# Reading a minibinder interface on a DUF3795 protein

The target was a DUF3795 domain-containing protein from Methanomicrobia: MNEKKFTAWCGLCCIDCIPSNKDLFNLAHKLEEKLSYLQFDEYAKLKAEKNPAFEDYPVFIKVLKEIKSLKCSMPCREGGGKPVCEIRNCVQDKGYLGCWECGDRRSCTKLDYLRSVHPSLDYHLDLIGKYGPENWISKRGIHYRWQKESAEKTKS

The starting design was a 78-residue minibinder: GLTAAERVKRAIEKLSADDLKFFYMLVKAHPGGFDSDEAGEIKDKISEILSERLSPEEREAAAAAVWAEYARYVRRNQ

Predicted structure:
Amino acid sequence: MNEKKFTAWCGLCCIDCIPSNKDLFNLAHKLEEKLSYLQFDEYAKLKAEKNPAFEDYPVFIKVLKEIKSLKCSMPCREGGGKPVCEIRNCVQDKGYLGCWECGDRRSCTKLDYLRSVHPSLDYHLDLIGKYGPENWISKRGIHYRWQKESAEKTKS
Amino acid sequence: GLTAAERVKRAIEKLSADDLKFFYMLVKAHPGGFDSDEAGEIKDKISEILSERLSPEEREAAAAAVWAEYARYVRRNQ
């Protein structure tokens, strides 16, 4: 039951999604809070006299705030994700549960952005179609390249 | 006194699920005067309220109608 919740319209898994990683945003918040408490902006000005990298401290803080803005507090299927998502809109307009139900998905250019980052996307969509979205998350383990590469690297 | 974000978090307790989901999308797209931490707190609170009130299936069903409404809102405002 909960597995469908995390199987996004496009075939990505919300559990593995960077914007859903609560620890990332908690760490970013705590770091910025500590730096603010220590008045690190003033300290960085002093350190910049010998180390030019600290001249970029204001840019670093800007980026840290942008990271925190990525935060997604609920799964895509439940209203999270991008406010406007062409893939989600297409899937909903066609009445599909996700792209794994679309007969044109292999030629679909809307997915090309995701393919560039997730090279196994089309294979995963095939498997989601076979297992169903409610059974996918528990079976995704050996299908993600980084999980397989990690297992090979550790040789446990 | 309460911060603006704290006042908003208390006020949204009374909103319907549809209004909460629409507001979530607005905060994510246009945080207004809220900084990134405040916007995150409001989004988290909305998720918490919806999880307390609705089943996973009910949350998904409610989202579909609101997405269509939000998409029309965005198109009107280009």
């Amino acid at each position: 039951m909960n597995e469908k919740k995390f199987t996004a319209w496009c075939g990505l898994c919300c559990i593995d999604c960077i914007p859903s990683n609560k620890d990332l945003f908690n760490l970013a918040h705590k770091l910025e809070e500590k730096l603010s408490y220590l008045q690190f902006d003033e300290y960085a000005k002093l350190k910049a006299e010998k180390n030019p990298a600290f001249e970029d401290y204001p840019v670093f803080i800007k980026v840290l705030k942008e990271i925190k803005s990525l935060k997604c507090s609920m799964p895509c299927r439940e209203g999270g994700g991008k406010p406007v998502c062409e893939i989600r809109n297409c899937v909903q307009d066609k009445g599909y549960l996700g792209c794994w139900e679309c007969g044109d998905r292999r030629s679909c250019t809307k997915l090309d952005y995701l393919r560039s980052v997730h090279p196994s996307l089309d294979y995963h969509l095939d498997l989601i179609g076979k297992y169903g979205p409610e059974n996918w998350i528990s079976k995704r383990g050996i299908h993600y390249r980084w999980q397989k590469e990690s297992a090979e690297k550790t040789k446990s | 006194g309460l911060t603006a974000a704290e006042r908003v978090k208390r006020a949204i307790e009374k909103l319907s699920a549809d209004d909460l989901k629409f507001f979530y999308m607005l905060v994510k797209a246009h945080p207004g005067g809220f900084d990134s931490d405040e916007a995150g707190e409001i989004k988290d609170k909305i998720s918490e309220i919806l999880s307390e009130r609705l089943s996973p299936e009910e949350r998904e069903a409610a989202a579909a109608a609101v997405w269509a409404e939000y998409a029309r809102y965005v198109r009107r405002n280009q």

The site centered on the target's loop from Lys71 to Val84, which offered backbone hydrogen-bonding groups, nonpolar side chains (Met74, Pro83, Val84) and charges (Lys71, Arg77, Glu78). Neighboring target helices added His29, Lys68, Arg88 and Gln92. The binder met this surface with helices 2, 3 and 4.

Nothing was measured at the bench; all structures and binding outcomes here were computed.

## 1. K43R and S47L

The predicted binding verdict on K43R with S47L: much worse. In the starting baseline, binder Lys43 and Ser47, both on helix 3, hydrogen-bonded to the backbone of target Lys71 and Ser73, respectively. The variant could not be placed reliably. Larger side chains may have crowded this close approach, though neither edit was tested alone.

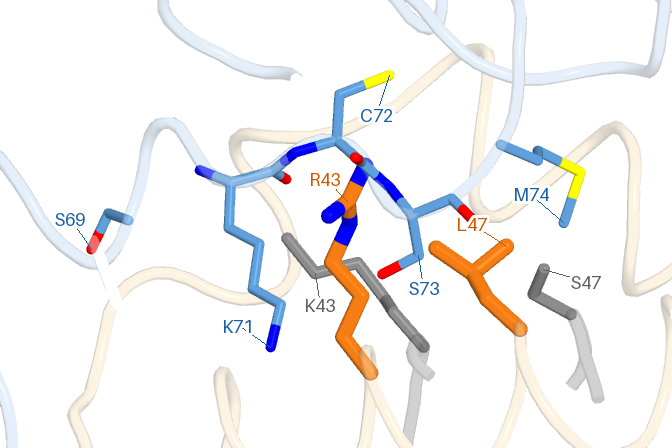
S47L and K43R laid onto the baseline pose near target Lys71, Ser73 and Met74, with old side chains gray, new ones orange and target residues blue. These views use one predicted model apiece and draw its polar contacts as dashes; a bond that most other predictions lack is treated as absent in the text.

## 2. A29M and P56K

All told, the A29M and P56K variant was predicted to bind far more weakly. Binder Ala29 had rested against target Pro83, while binder Pro56 only grazed target Asn2 and Glu78. No dependable pose emerged, so methionine overfilling the space beside Pro83 was only a guess.

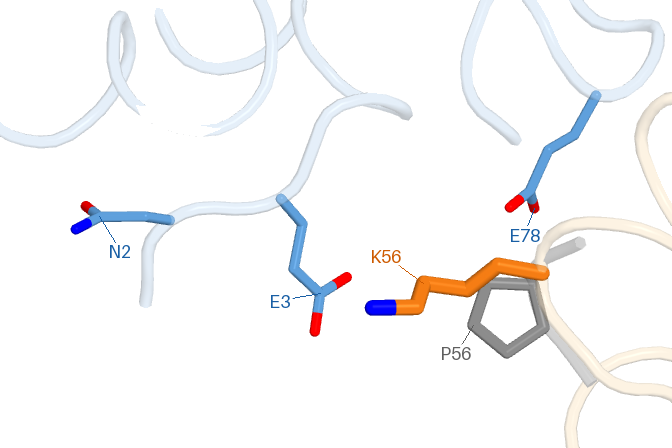
P56K beside target Asn2, Glu3 and Glu78.

## 3. I46M and A63E

When I46M and A63E were modeled, the complex was greatly destabilized. Binder Ile46 had scarcely reached target Met74, but binder Ala63 lay against target Glu78. A glutamate there would plausibly repel that acid, although the variant's placement was too uncertain to show it.

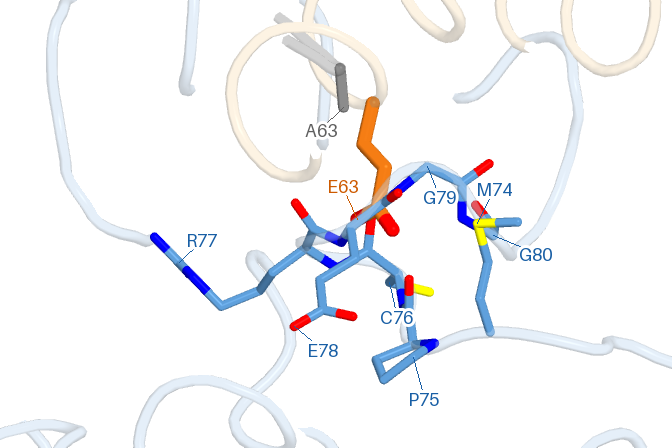
A63E laid onto the baseline pose near target Arg77, Glu78 and Gly79.

## 4. D37S and Y70R

For D37S with Y70R, the computed verdict was much weaker binding. Binder Asp37 had hydrogen-bonded to target His29 and paired with target Lys68, and binder Tyr70 had covered target Pro83 and Val84. There was no trustworthy new pose. Serine cannot form a salt bridge and arginine suits a nonpolar patch poorly, so either could have hurt.

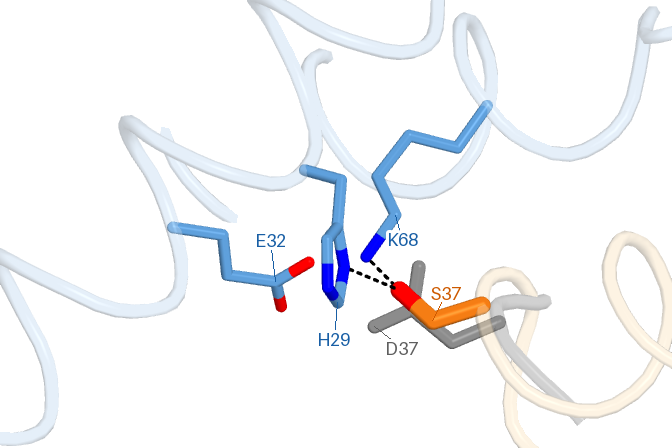
D37S with target His29, Glu32 and Lys68.

## 5. S47A and W67Y

Overall, the S47A and W67Y variant was expected to bind more strongly. On binder helix 4, Trp67 had leaned on target Trp9, Gly79, Arg88 and Gln92. Tyrosine stayed against Gly79 and Arg88 and added hydrogen bonds to the target backbone at Cys76, Gly80 and Gly81. Glycine-rich loops leave their backbone accessible, which probably suited a ring tipped with a hydroxyl.

Binder Ala47 gave up serine's hydrogen bond but still touched target Ser73 and Met74. Elsewhere, binder Leu50 reached Met74, and binder Lys28 lost its bond to the backbone of target Lys71. Both edits entered the baseline, their separate contributions unknown.

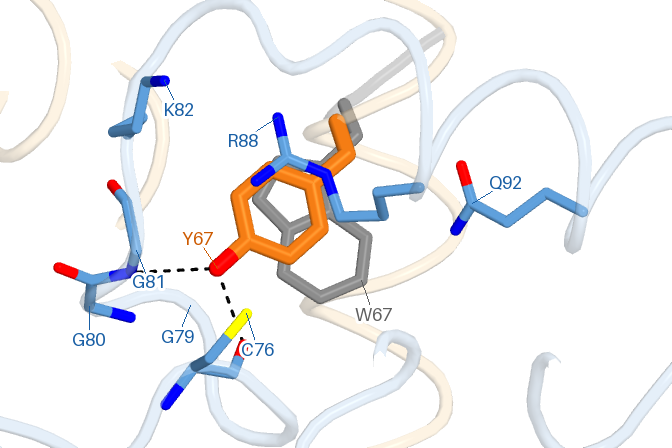
W67Y among target Cys76, Gly79, Gly80, Gly81 and Arg88.

## 6. G40N and R59K

Modeling G40N with R59K left the complex far less stable. Binder Gly40 had been in slight contact with target Lys71 and Ser73, while binder Arg59 formed a salt bridge with target Glu78. Lysine keeps the charge but lacks arginine's reach and broad hydrogen-bonding head. That may have mattered, but no reliable pose was available to check.

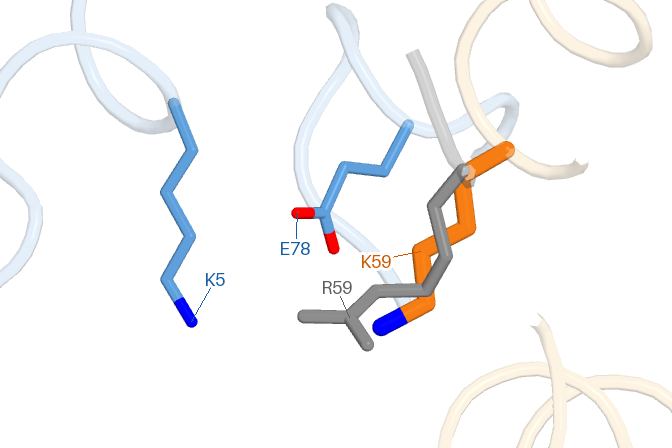
R59K laid onto the baseline pose beside target Lys5 and Glu78.

## 7. E60R and Y67D

The verdict on E60R with Y67D was a large drop in predicted binding. Binder Glu60 had formed salt bridges with target Lys4 and Arg77, whereas arginine merely brushed Arg77. Binder Asp67 lost tyrosine's backbone bonds and packing, presumably being too short to reach the loop. Binder Tyr24 also came away from target Gly80.

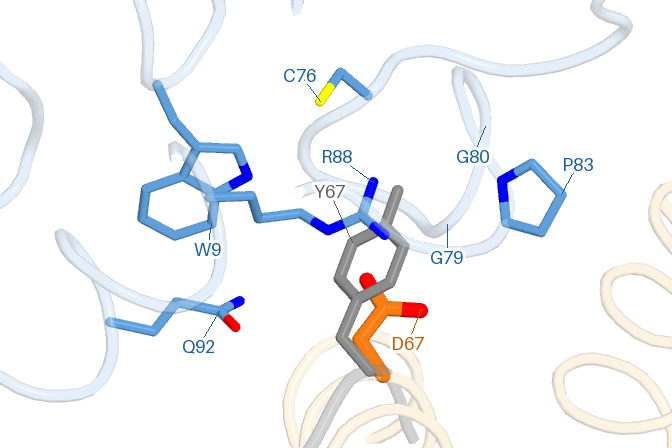
Y67D near target Cys76, Gly80, Arg88 and Gln92.

## 8. P56I and Y67R

Taken together, P56I and Y67R gave much weaker computed binding. Binder Ile56 picked up contact with target Asn2. Binder Arg67 still bonded to the backbone of target Cys76 and Gly80, but brought a positive charge near target Arg88, a likely penalty. The binder also lost packing from Lys28 and Ala29 onto target Pro83, and from its Val74 onto target Val84.

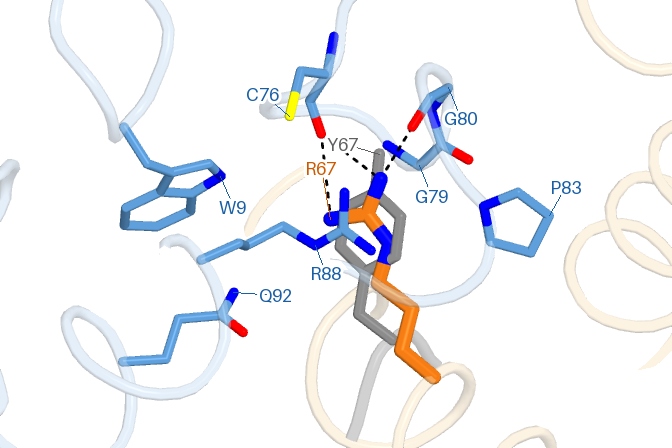
Y67R with target Cys76, Gly80, Pro83 and Arg88.

## 9. A63Q and Y67M

With A63Q and Y67M modeled, the complex was strongly destabilized. No convincing bound arrangement was found. Methionine has no hydroxyl to reproduce the hydrogen bonds of binder Tyr67, and glutamine may have been too bulky where binder Ala63 met target Glu78.

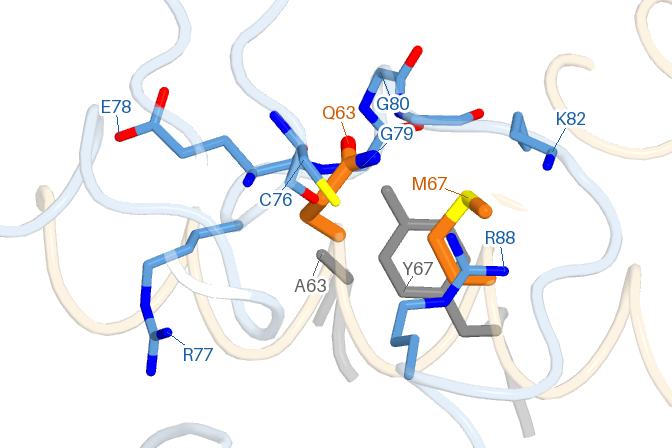
Y67M and A63Q laid onto the baseline pose along target Cys76 to Lys82 and Arg88.

## 10. G40N and A68K

The predicted verdict for G40N with A68K: improved binding. Where glycine had offered no side chain, binder Asn40 hydrogen-bonded to the backbone of target Lys68 and lay against target Lys71. The binder's own new Lys68 settled against target Gln92, which alanine had hardly reached.

Both edits joined the baseline. Since G40N also appeared in variant 6, R59K became the likelier cause of that loss.

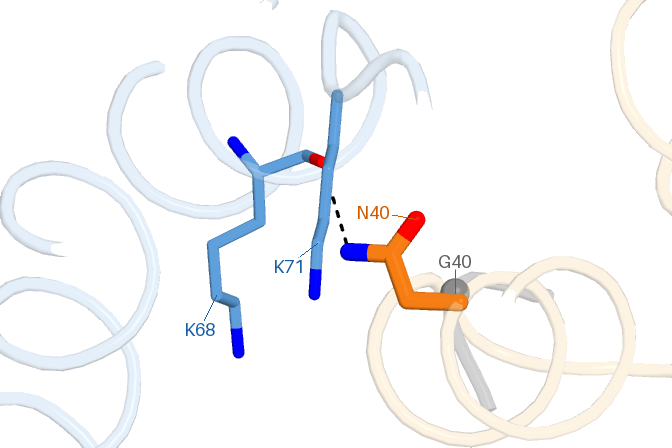
G40N beside target Lys68 and Lys71.

## 11. K28R and E60K

All told, the K28R and E60K variant bound far more weakly in the prediction. In this baseline, binder Lys28 again bonded to the backbone of target Lys71; arginine bonded to target Gly80 and Gly81 instead. Binder Lys60 replaced glutamate's salt bridges with a like charge near target Lys4, the more obvious suspect. Binder Tyr67 gained a backbone bond to target Gly79, while binder Lys21 lost its own to target Glu78.

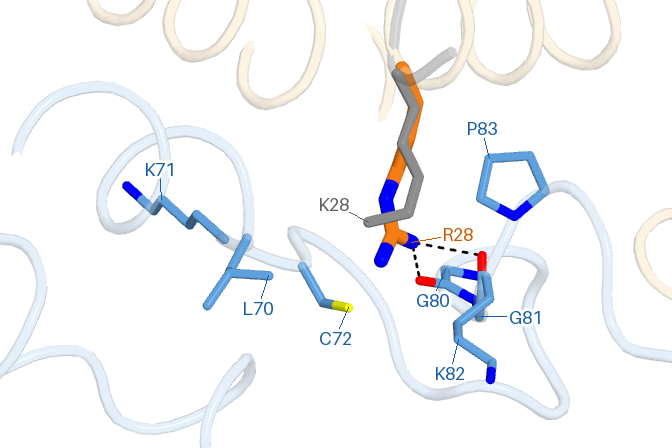
K28R near target Lys71, Gly80, Gly81 and Pro83.

## 12. M25Y and E60R

When M25Y and E60R were modeled, the complex lost much of its stability. Binder Tyr25 kept methionine's contact with target Pro83 and added a bond to its backbone. Binder Arg60 lay against target Lys5, Arg77 and Glu78 without the former salt bridges. Binder Tyr67 gained contacts, but binder Lys21 and Leu50 let go of target Glu78 and Met74, respectively. Charge reversal at position 60 was the common thread with variants 7 and 11, and so the probable cause.

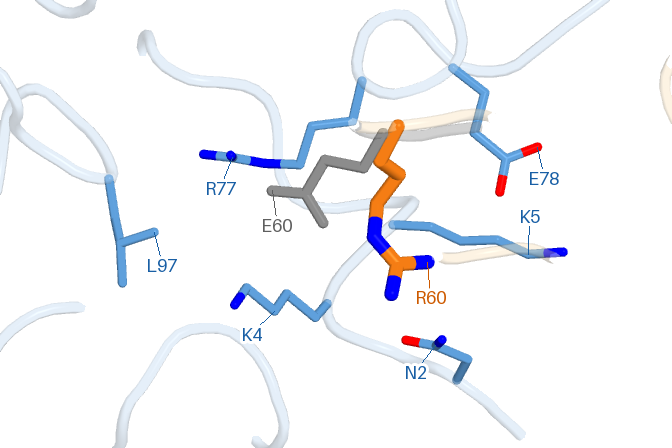
E60R among target Lys4, Lys5, Arg77 and Glu78.

## 13. D37E and D44E

For D37E with D44E, the modeled verdict was weaker binding. Both binder acids kept their salt bridges, to target Lys68 and Lys71 respectively. However, Glu37 lost its packing against target His29 and Lys68, and Glu44 lost the hydrogen bonds to target Ser73. New contacts from binder Lys28 and Ser36 did not compensate. Side-chain length apparently mattered even with charge preserved.

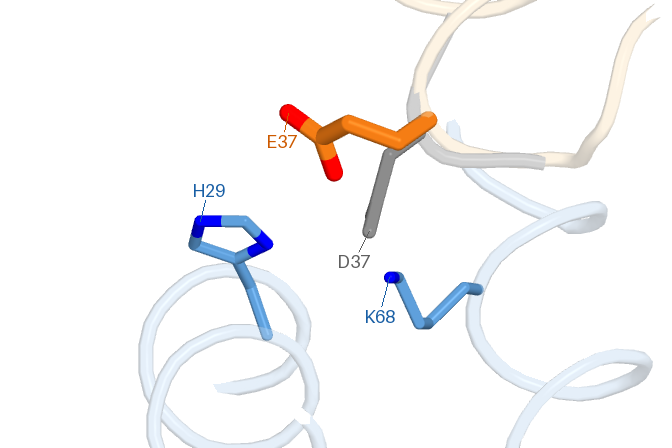
D37E with target His29 and Lys68.

## 14. K43I and L50K

On balance, the K43I and L50K variant was predicted to bind much more weakly. Its placement was unresolved, leaving only the old contacts as a guide. Isoleucine's side chain could not replace the hydrogen bond from binder Lys43 to target Lys71, and lysine was probably a poorer partner than binder Leu50 for the target's nonpolar Met74.

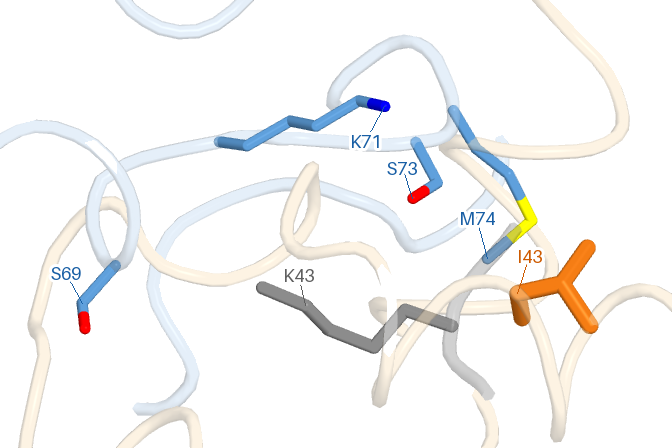
K43I laid onto the baseline pose near target Lys71, Ser73 and Met74.

## 15. K21L and P56V

Modeling K21L with P56V stabilized the complex. Binder Leu21 gave up lysine's hydrogen bond to the backbone of target Glu78 and only skimmed target Met74, Glu78 and Gly79. Binder Val56, like the proline before it, hardly met the target. The contacts did not explain the gain, although effects on the binder's own helices were conceivable. Both edits were carried into the baseline.

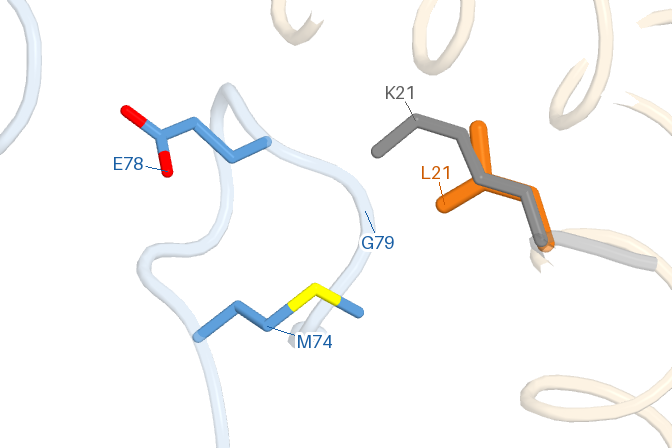
K21L beside target Met74, Glu78 and Gly79.

## 16. S36E and Y67R

The computed verdict on S36E with Y67R: binding worsened. Binder Glu36 added a salt bridge with target Lys65. Binder Arg67 bonded to the loop backbone but again sat near target Arg88. Binder Tyr24 lost its bond to target Gly80, and binder Met25 came off target Pro83. As in variant 8, repulsion and loosened packing may have outweighed the new contacts.

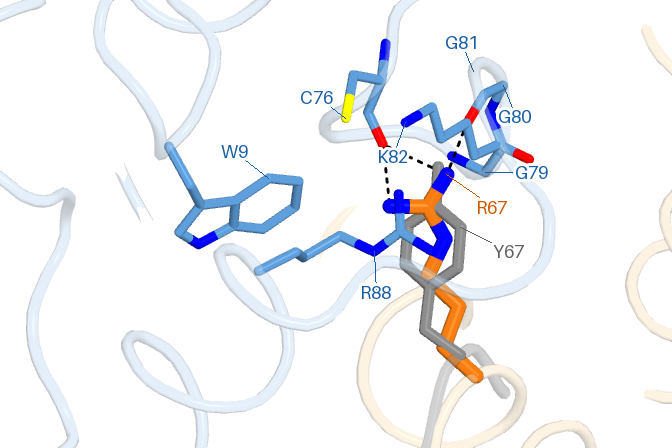
Y67R among target Cys76, Gly79, Gly80 and Arg88.

## The final design and what the predictions favored

The best design came from variant 15 and carried K21L, G40N, S47A, P56V, W67Y and A68K. It was predicted to bind far better than the start, with a confidently modeled interface.

Its sequence was: GLTAAERVKRAIEKLSADDLLFFYMLVKAHPGGFDSDEANEIKDKIAEILSERLSVEEREAAAAAVYKEYARYVRRNQ

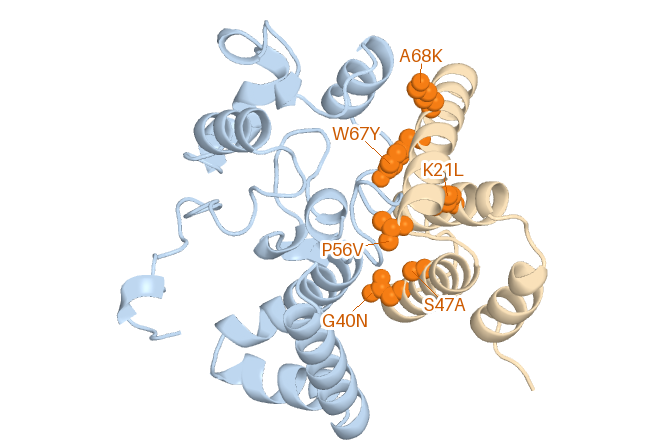
The whole final complex, with the target pale blue, the binder pale orange and side chains that differ from the start as orange spheres.

Because edits came in pairs, each positional preference was an inference. The predictions favored a binder that hydrogen-bonded to the target's backbone, here through its Tyr24, Lys28, Asn40, Lys43 and Tyr67. At position 67, tyrosine combined those bonds with ring packing and put no charge beside target Arg88.

They also favored matched charges: short aspartates at binder positions 37 and 44 facing target Lys68 and Lys71, arginine at 59 facing target Glu78, and glutamate at 60 facing target Lys4 and Arg77. Alanine fitted the close approaches at binder positions 29, 47 and 63, while binder Met25, Leu50, Tyr70 and Val74 covered the target's Met74, Pro83 and Val84.

The changes to avoid, by these predictions, were a positive charge at binder position 60, a charged residue or methionine at 67, longer acids at 37 and 44, and extra bulk where those alanines met the loop.